User: The target is a putative cytoplasmic protein from Enterobacteriaceae: MNDYGDLPLTVLFTSQQIIIETYICPANTIRNTAEFNVFLLRNQKVLPLSSVGITRVKQEEYYVTFGALSLNSSLDDVTLEITTLIENALDIVEITQDYLQE
The starting antibody Fv is: VH: EVQLVQSGAEVKKPGASVKVSCKASGYNFTSYAIHWVRQAPGQGLEWIGGIYPLIGVTVYRRKFQGRVTMTADTSTSTVYMELSSLRSEDTAVYYCARLSKKTKSFVWGQGTLVTVSS VL: DVQVTQSPSSLSASVGDRVTITCRSSQSITGFLLPNTLSWYLHKPGKAPQLLIYEASNRASGVPDRFSGSGSGTDFTLTISSLQPEDFATYYCMQRHRVLYTFGQGTKVEIK

Structure prediction before any mutation:
């Protein structure tokens, strides 16, 4: 398993599932969110074990990568999800470079 | 203009550590990863690892896992690479670089010679 | 681990020659919307590597038309249509697969 440093992951246990997510960037750093959002919606199914979404934290919207697991998931399942999520998040960061506001 | 400026040459003994700096300017520091690449005498280019300041992730080639540490200081827009337990085969020129799979924004530092000798 | 193999390891050529260098990856390039993450670099002693081609076939700014790249999947080619004196250097392909970057071992182009 690769060492990815101090990535801020959020793990949430709900009554139905385990959600693991990481924040990518504030939505306001993206030049054209409508264009970027359609791009993500059309293409995110190729990401293994992860999805891309927008979440609101206070008054700010953020792009996130996240995965959802059964409450019955093994440690190996959770480890694979975390590793895969990190790799997908880094791929999304690379893609955002074409959409950054500046 | 985008620039990466590295610290000066280092001479070290086997078993020591070296810390090379890479100061970035001309762009939003946290938006892009910084990677480290080295070239030993008579050898090809070798990727060591990278740091993604935006999400706080480091990735290291397995060969260097456990010996390399990369950090970023956002306040100075500077990335550091520390390589420990140095061996003679770690003698090389070390480059920091913005490496992109798509963009015309490939930028390399000037290189830092690290010499490991008894 | 992705392996990236260049061929040939070295070659001798004259000014004006057509030169072809190949780069083969042990795995197809993958990643969410990161097609053709293959780049070509020129490297001369004492200088930082210089980008020639990105995304397999796009010339970097300021790179002469004699340089071209092609290929997809696992097989990629850099072609120099008419070799010039300044082109004697070592050439590297570089590939991103997932989060890892891998250079080919290099191809040294020498004057005949």
């Amino acid at each position: 398993m690769n060492d990815y440093g101090d990535l801020p992951l959020t793990v949430l246990f709900t009554s139905q599932q385990i959600i693991i997510e990481t924040y990518i960037c504030p939505a306001n750093t993206i030049r054209n969110t409508a264009e970027f959002n359609v791009f993500l919606l059309r293409n995110q199914k190729v990401l293994p074990l992860s999805s891309v979404g927008i979440t609101r934290v206070k008054q700010e919207e953020y792009y996130v990568t996240f995965g959802a697991l059964s409450l019955n998931s093994s440690l190996d399942d959770v480890t694979l999800e975390i590793t895969t999520l990190i790799e997908n998040a880094l791929d999304i960061v690379e893609i955002t470079q074409d959409y950054l506001q500046e | 203009e985008v620039q990466l400026v590295q610290s000066g040459a280092e001479v070290k003994k086997p078993g020591a550590s070296v810390k090379v700096s890479c100061k970035a300017s001309g762009y939003n520091f946290t938006s892009y990863a910084i990677h480290w690449v080295r070239q030993a005498p008579g050898q090809g280019l070798e990727w060591i690892g990278g740091i993604y300041p935006l999400i706080g992730v480091t990735v290291y080639r397995r060969k260097f896992q456990g010996r390399v540490t990369m950090t970023a200081d956002t306040s100075t827009s500077t990335v550091y690479m520390e390589l420990s337990s140095l061996r003679s085969e770690d003698t090389a020129v070390y480059y920091c670089a913005r490496l992109s799979k798509k963009t015309k924004s490939f930028v390399w530092g000037q290189g830092t010679l690290v010499t490991v000798s008894s | 681990d992705v392996q990236v193999t260049q061929s040939p390891s070295s070659l001798s050529a004259s000014v004006g020659d057509r030169v072809t260098i190949t780069c083969r990856s042990s795995q197809s390039i993958t990643g969410f919307l990161l097609p053709n993450t293959l780049s070509w670099y020129l490297h001369k002693p004492g200088k930082a590597p210089q980008l020639l081609i990105y995304e397999a076939s796009n010339r970097a700014s300021g790179v002469p038309d004699r340089f071209s790249g092609s290929g997809s999947g696992t097989d990629f080619t850099l072609t120099i249509s008419s070799l010039q004196p300044e082109d004697f250097a070592t050439y590297y392909c570089m590939q991103r697969h997932r989060v890892l970057y891998t250079f080919g071992q290099g191809t040294k182009v020498e004057i005949k």
Where do they meet?

Reply: Mainly along the target helix spanning Glu87 to Asp98, with each chain numbered sequentially. Heavy CDR2 covers target Leu90 and Val93 and reaches the loop around Tyr4. Light Leu33 and Leu34 rest on target Ile95, while light Arg96 and Arg98 pair with acidic residues. All structures and outcomes here are unverified predictions from a model, not measurements.

User: Describe the effect of heavy Asn28→Thr on predicted affinity.

Reply: Predicted affinity falls. This CDR1 asparagine has no stable target contact, and the candidate cannot be placed reliably, so contacts leave the loss unexplained.

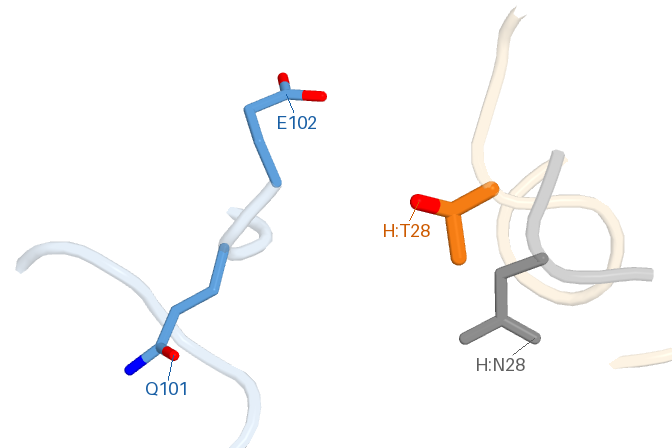
Heavy Asn28→Thr near target Gln101 and Glu102, with the old side chain gray, the new orange and the target blue. These views use one predicted model apiece and draw its polar contacts as dashes; the text counts only contacts that most of the models share.

User: What do heavy Asn28→Asp and Gly56→Ala do to binding?

Reply: Predicted binding weakens. Heavy Gly56 grazes the target loop from Tyr4 to Leu7, but the candidate's pose is uncertain, and neither change can be blamed alone.

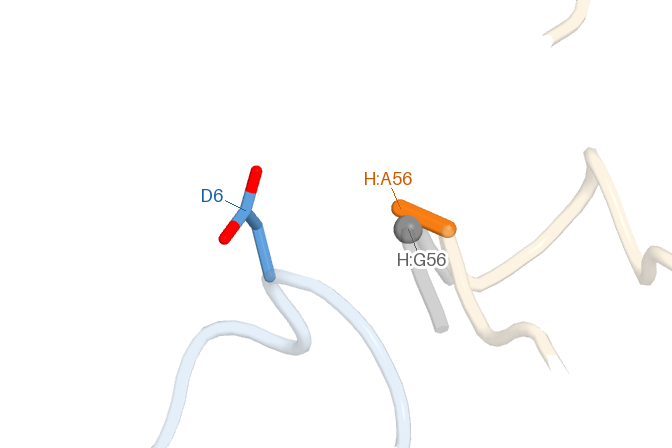
Heavy Gly56→Ala beside target Asp6.

User: Does heavy Tyr52→Leu with Val59→Leu match, exceed or fall short of the working design?

Reply: It falls far short in predicted binding. Heavy Tyr52 lies against target Leu90 and hydrogen-bonds to Glu94, while heavy Val59 meets target Tyr4. Leucine cannot supply that hydrogen bond, a possible cost, though the changes come together and yield no dependable pose.

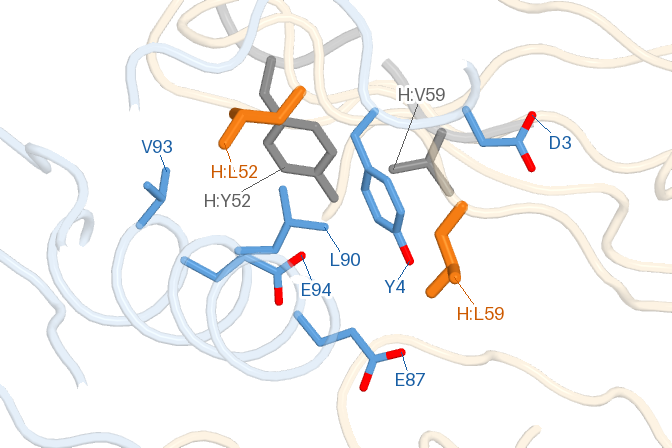
Heavy Tyr52→Leu and Val59→Leu with target Tyr4, Leu90 and Glu94.

User: Judge heavy Thr58→Ile: does binding drop?

Reply: Yes, it is predicted to drop. The backbone hydrogen bond to target Tyr4 gives way to glancing contact, perhaps because the bulkier side chain shifts the loop. Heavy Gln65 gains contact with target Asp3, but heavy Lys102 loses its salt bridge to target Asp98.

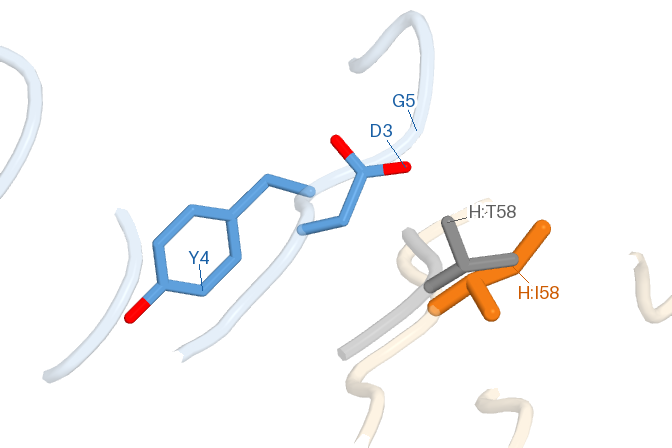
Heavy Thr58→Ile beside target Asp3, Tyr4 and Gly5.

User: How does affinity respond to heavy Gly56→Asn with light Phe32→Gly?

Reply: Predicted affinity rises, and this candidate replaces the start as the working design. Heavy Asn56 grazes the same target loop as glycine, while removing the light-chain ring leaves only faint contact with target Val46. The contacts do not explain the gain.

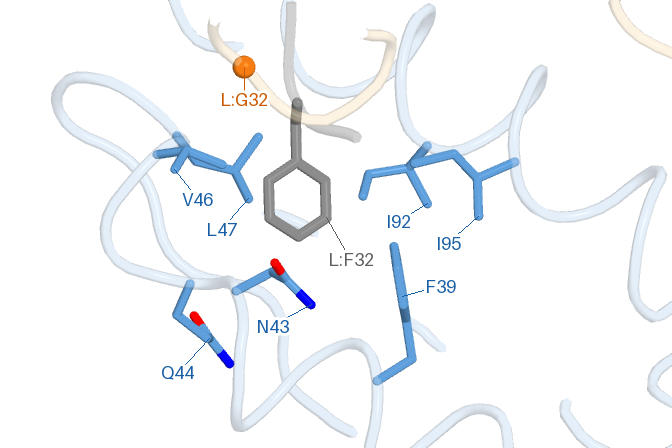
Light Phe32→Gly with target Phe39, Asn43 and Val46.

User: What consequence do heavy Tyr32→Ser and Thr58→Leu have?

Reply: Modelled binding becomes weaker. The small serine gives up tyrosine's packing against target Gln97 and Leu100, although heavy Ser31 picks up Gln97. The backbone bond from heavy position 58 moves from target Tyr4 to Gly5. Either disturbance could matter.

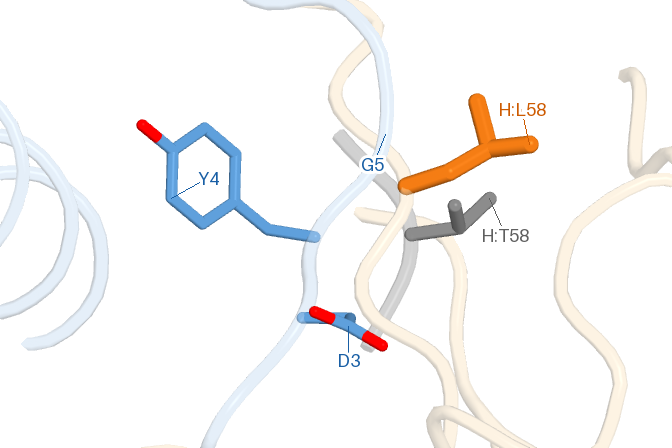
Heavy Thr58→Leu beside target Asp3, Tyr4 and Gly5.

User: How does heavy Tyr32→Leu with light Arg96→Phe compare with the working design?

Reply: Its predicted binding falls far short. No reliable pose emerges. Phenylalanine cannot replace arginine's salt bridge to target Asp91, and leucine may fit target Gln97 and Leu100 less well than tyrosine does.

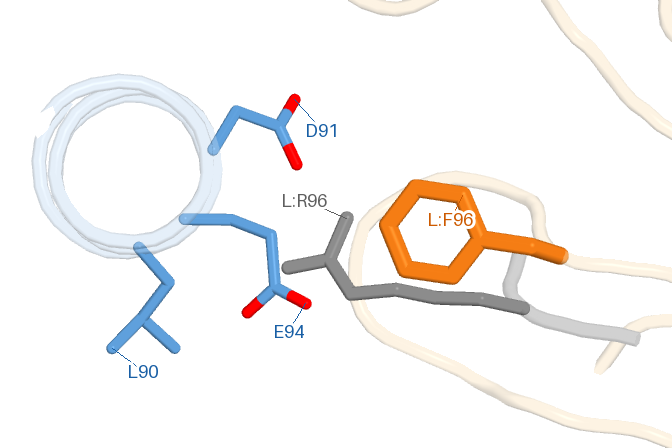
Light Arg96→Phe with target Leu90, Asp91 and Glu94.

User: Judge light Leu33→Gly with Leu34→Gly: does binding drop?

Reply: Yes, predicted binding drops sharply. Light Leu33 nestles among target Phe39, Asn43, Val46, Leu47 and Ile95, and light Leu34 covers target Asp91, Glu94 and Ile95. Neither glycine keeps a stable contact, suggesting that the pair provides a hydrophobic anchor. Heavy Thr58 also loses its bond to target Tyr4.

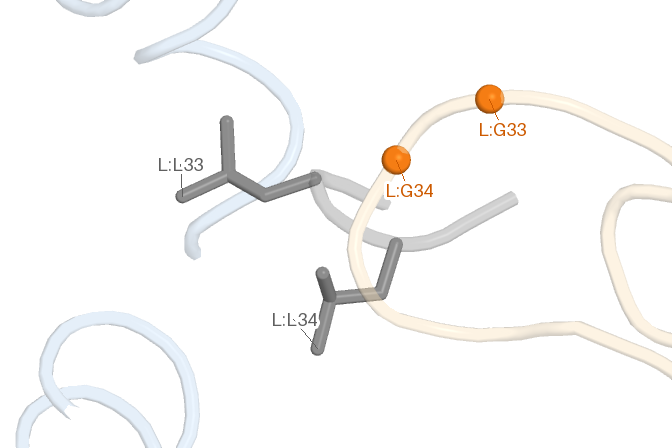
Light Leu33→Gly and Leu34→Gly, with the old binder overlaid on the new pose and no target residue near enough to draw.

User: Describe the effect of heavy Ile55→Val with Thr58→Pro.

Reply: Computed affinity falls. Isoleucine reaches target Leu7, Ile24, Ala89, Leu90 and Val93, whereas the shorter valine keeps only Val93. Proline, which lacks a backbone NH and restricts the loop, rests on target Gly5 without the bond to Tyr4.

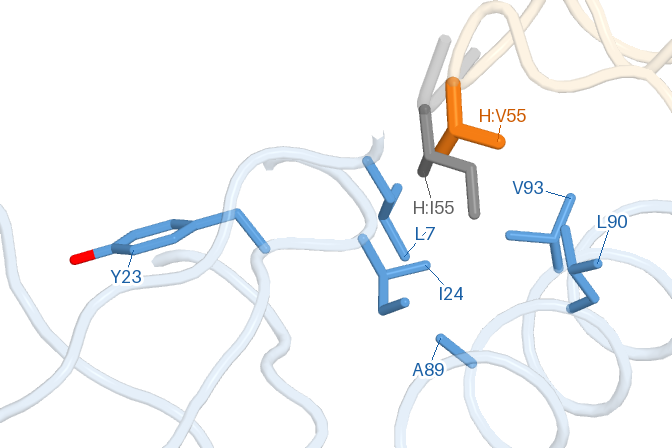
Heavy Ile55→Val with target Leu7, Ile24, Leu90 and Val93.

User: What do heavy Leu54→His and Ile55→Val do to binding?

Reply: Predicted binding strengthens, and both changes join the working design. Histidine trades leucine's contact with target Val93 for a hydrogen bond to Thr96 and packing against Leu100. Valine again keeps only Val93. The pose shifts, bonding the heavy Ala33 backbone to target Gln97 and moving heavy Tyr52 from target Leu90 onto Val93 and Glu94. Histidine's polar ring plausibly helps, but it is never tested alone.

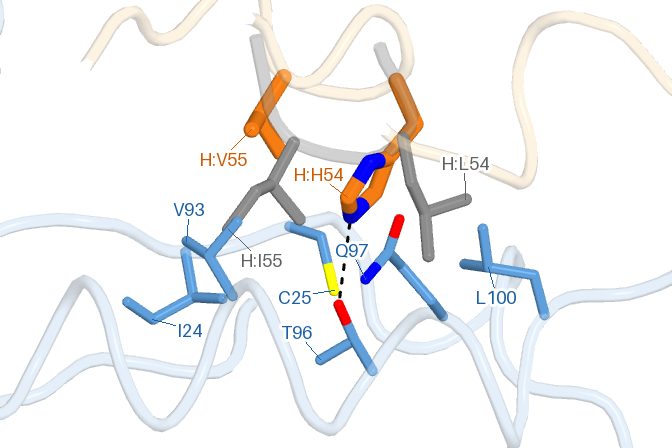
Heavy Leu54→His and Ile55→Val near target Val93, Thr96 and Leu100, with the old binder overlaid on the new pose.

User: Does heavy Lys101→Leu with light Leu33→Phe match, exceed or fall short of the working design?

Reply: It is predicted to fall far short. Leucine forfeits lysine's salt bridge to target Glu102. Phenylalanine adds target Leu40 and Ile92 to the old contacts, but salt bridges to target Asp3 and Asp98 disappear elsewhere. The extra packing may not repay the lost charge pairing.

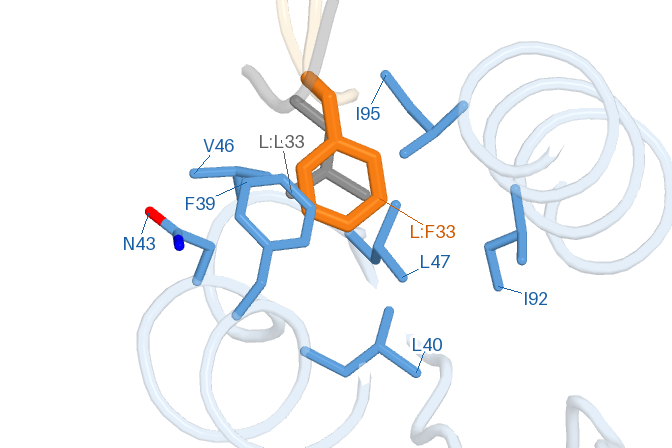
Light Leu33→Phe among target Phe39, Leu40, Val46, Ile92 and Ile95.

User: Judge heavy Ser31→Asn: does binding drop?

Reply: No, predicted binding climbs, and the change is kept. Serine only brushes target Gln97, Leu100 and Gln101. Asparagine settles against Leu100 and hydrogen-bonds to the Gln101 backbone. Its longer reach probably explains the gain, despite salt bridges lost elsewhere.

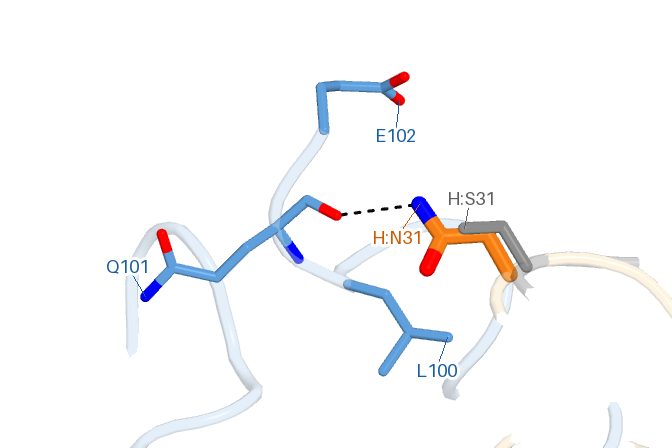
Heavy Ser31→Asn beside target Leu100, Gln101 and Glu102.

User: How does affinity respond to heavy Tyr52→Asn with light Leu34→Tyr?

Reply: Predicted affinity falls steeply. Heavy Tyr52 spans target Val93, Glu94 and Gln97 and hydrogen-bonds to Glu94, while asparagine retains only Val93. Light Tyr34 keeps target Glu94 and Ile95 but loses Asp91. Both changes may cover the helix less well.

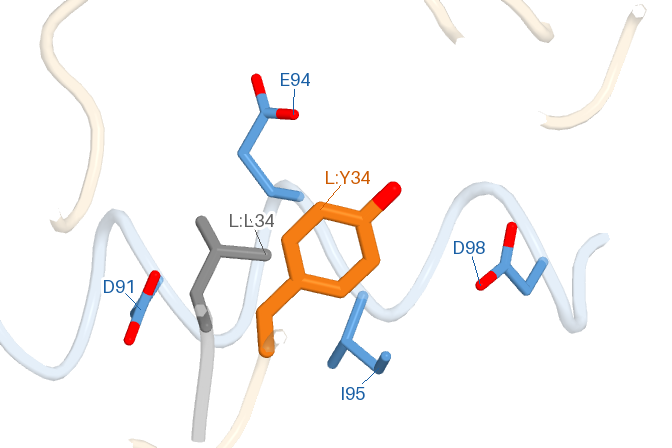
Light Leu34→Tyr with target Asp91, Glu94 and Ile95.

User: What consequence do heavy Asn31→Arg and Val55→Glu have?

Reply: Modelled binding becomes much weaker. Arginine keeps asparagine's contacts and extends to target Glu102, while glutamate stays on target Val93 and bonds to Gln97. However, heavy Ala33 and His54 lose their hydrogen bonds. A charge beside hydrophobic Val93 may be costly, though neither change is isolated.

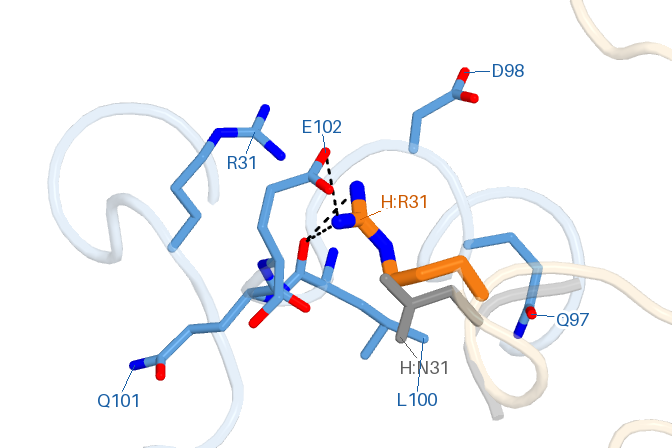
Heavy Asn31→Arg with target Leu100, Gln101 and Glu102.

User: How does heavy Val59→Lys compare with the working design?

Reply: It falls short in predicted binding. Both side chains lie against target Tyr4 and Leu90, and heavy Lys104 regains a salt bridge to target Asp98, so the contacts show no clear cause. Partly burying a charge may carry a penalty.

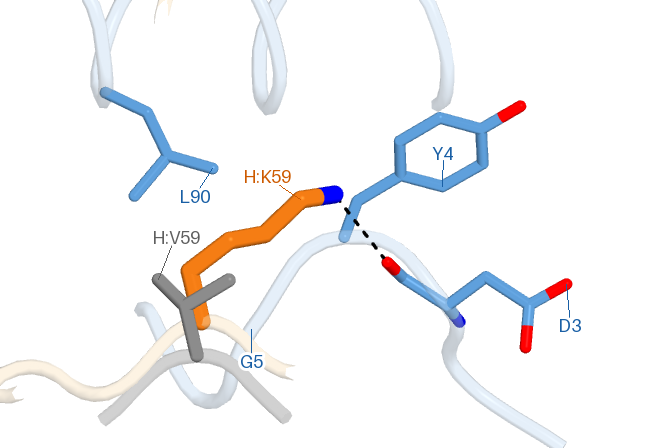
Heavy Val59→Lys beside target Tyr4 and Leu90.

User: Which design is best overall?

Reply: The one combining heavy Ser31→Asn, Leu54→His, Ile55→Val and Gly56→Asn with light Phe32→Gly: VH: EVQLVQSGAEVKKPGASVKVSCKASGYNFTNYAIHWVRQAPGQGLEWIGGIYPHVNVTVYRRKFQGRVTMTADTSTSTVYMELSSLRSEDTAVYYCARLSKKTKSFVWGQGTLVTVSS VL: DVQVTQSPSSLSASVGDRVTITCRSSQSITGGLLPNTLSWYLHKPGKAPQLLIYEASNRASGVPDRFSGSGSGTDFTLTISSLQPEDFATYYCMQRHRVLYTFGQGTKVEIK
Its predicted binding is far better than the start's, and its interface is confidently modelled.

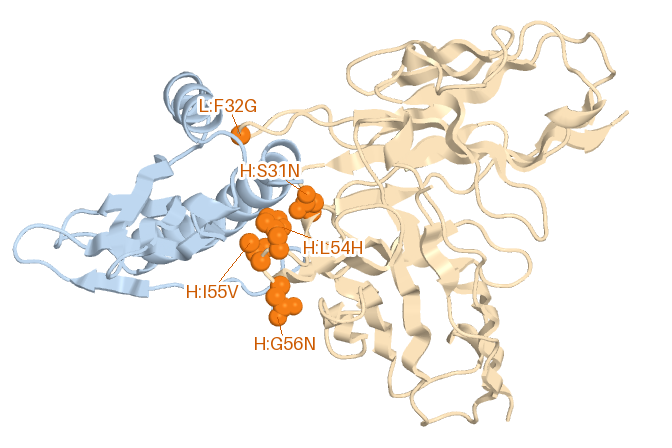
The final complex, with the target pale blue, the binder pale orange and side chains that differ from the start as orange spheres.

User: What does this target want from a binder?

Reply: On the light chain, the predictions favor leucines at 33 and 34 around target Ile95. Light Arg98 pairs with target Glu87 and Asp91, though it is never varied.

On the heavy chain, they favor a hydrogen-bonding aromatic at 52 over target Glu94, and polar Asn31 and His54 reaching target Gln101 and Thr96, respectively. Compact nonpolar side chains suit heavy 55 and 59, and heavy Lys101 complements the acidic stretch around target Asp98.

They disfavor stripping the light leucines, placing charges on hydrophobic patches, swapping salt-bridging residues for nonpolar ones, and replacing heavy Asn28 or Thr58. Many of these preferences rest on paired changes, so individual contributions remain inferences.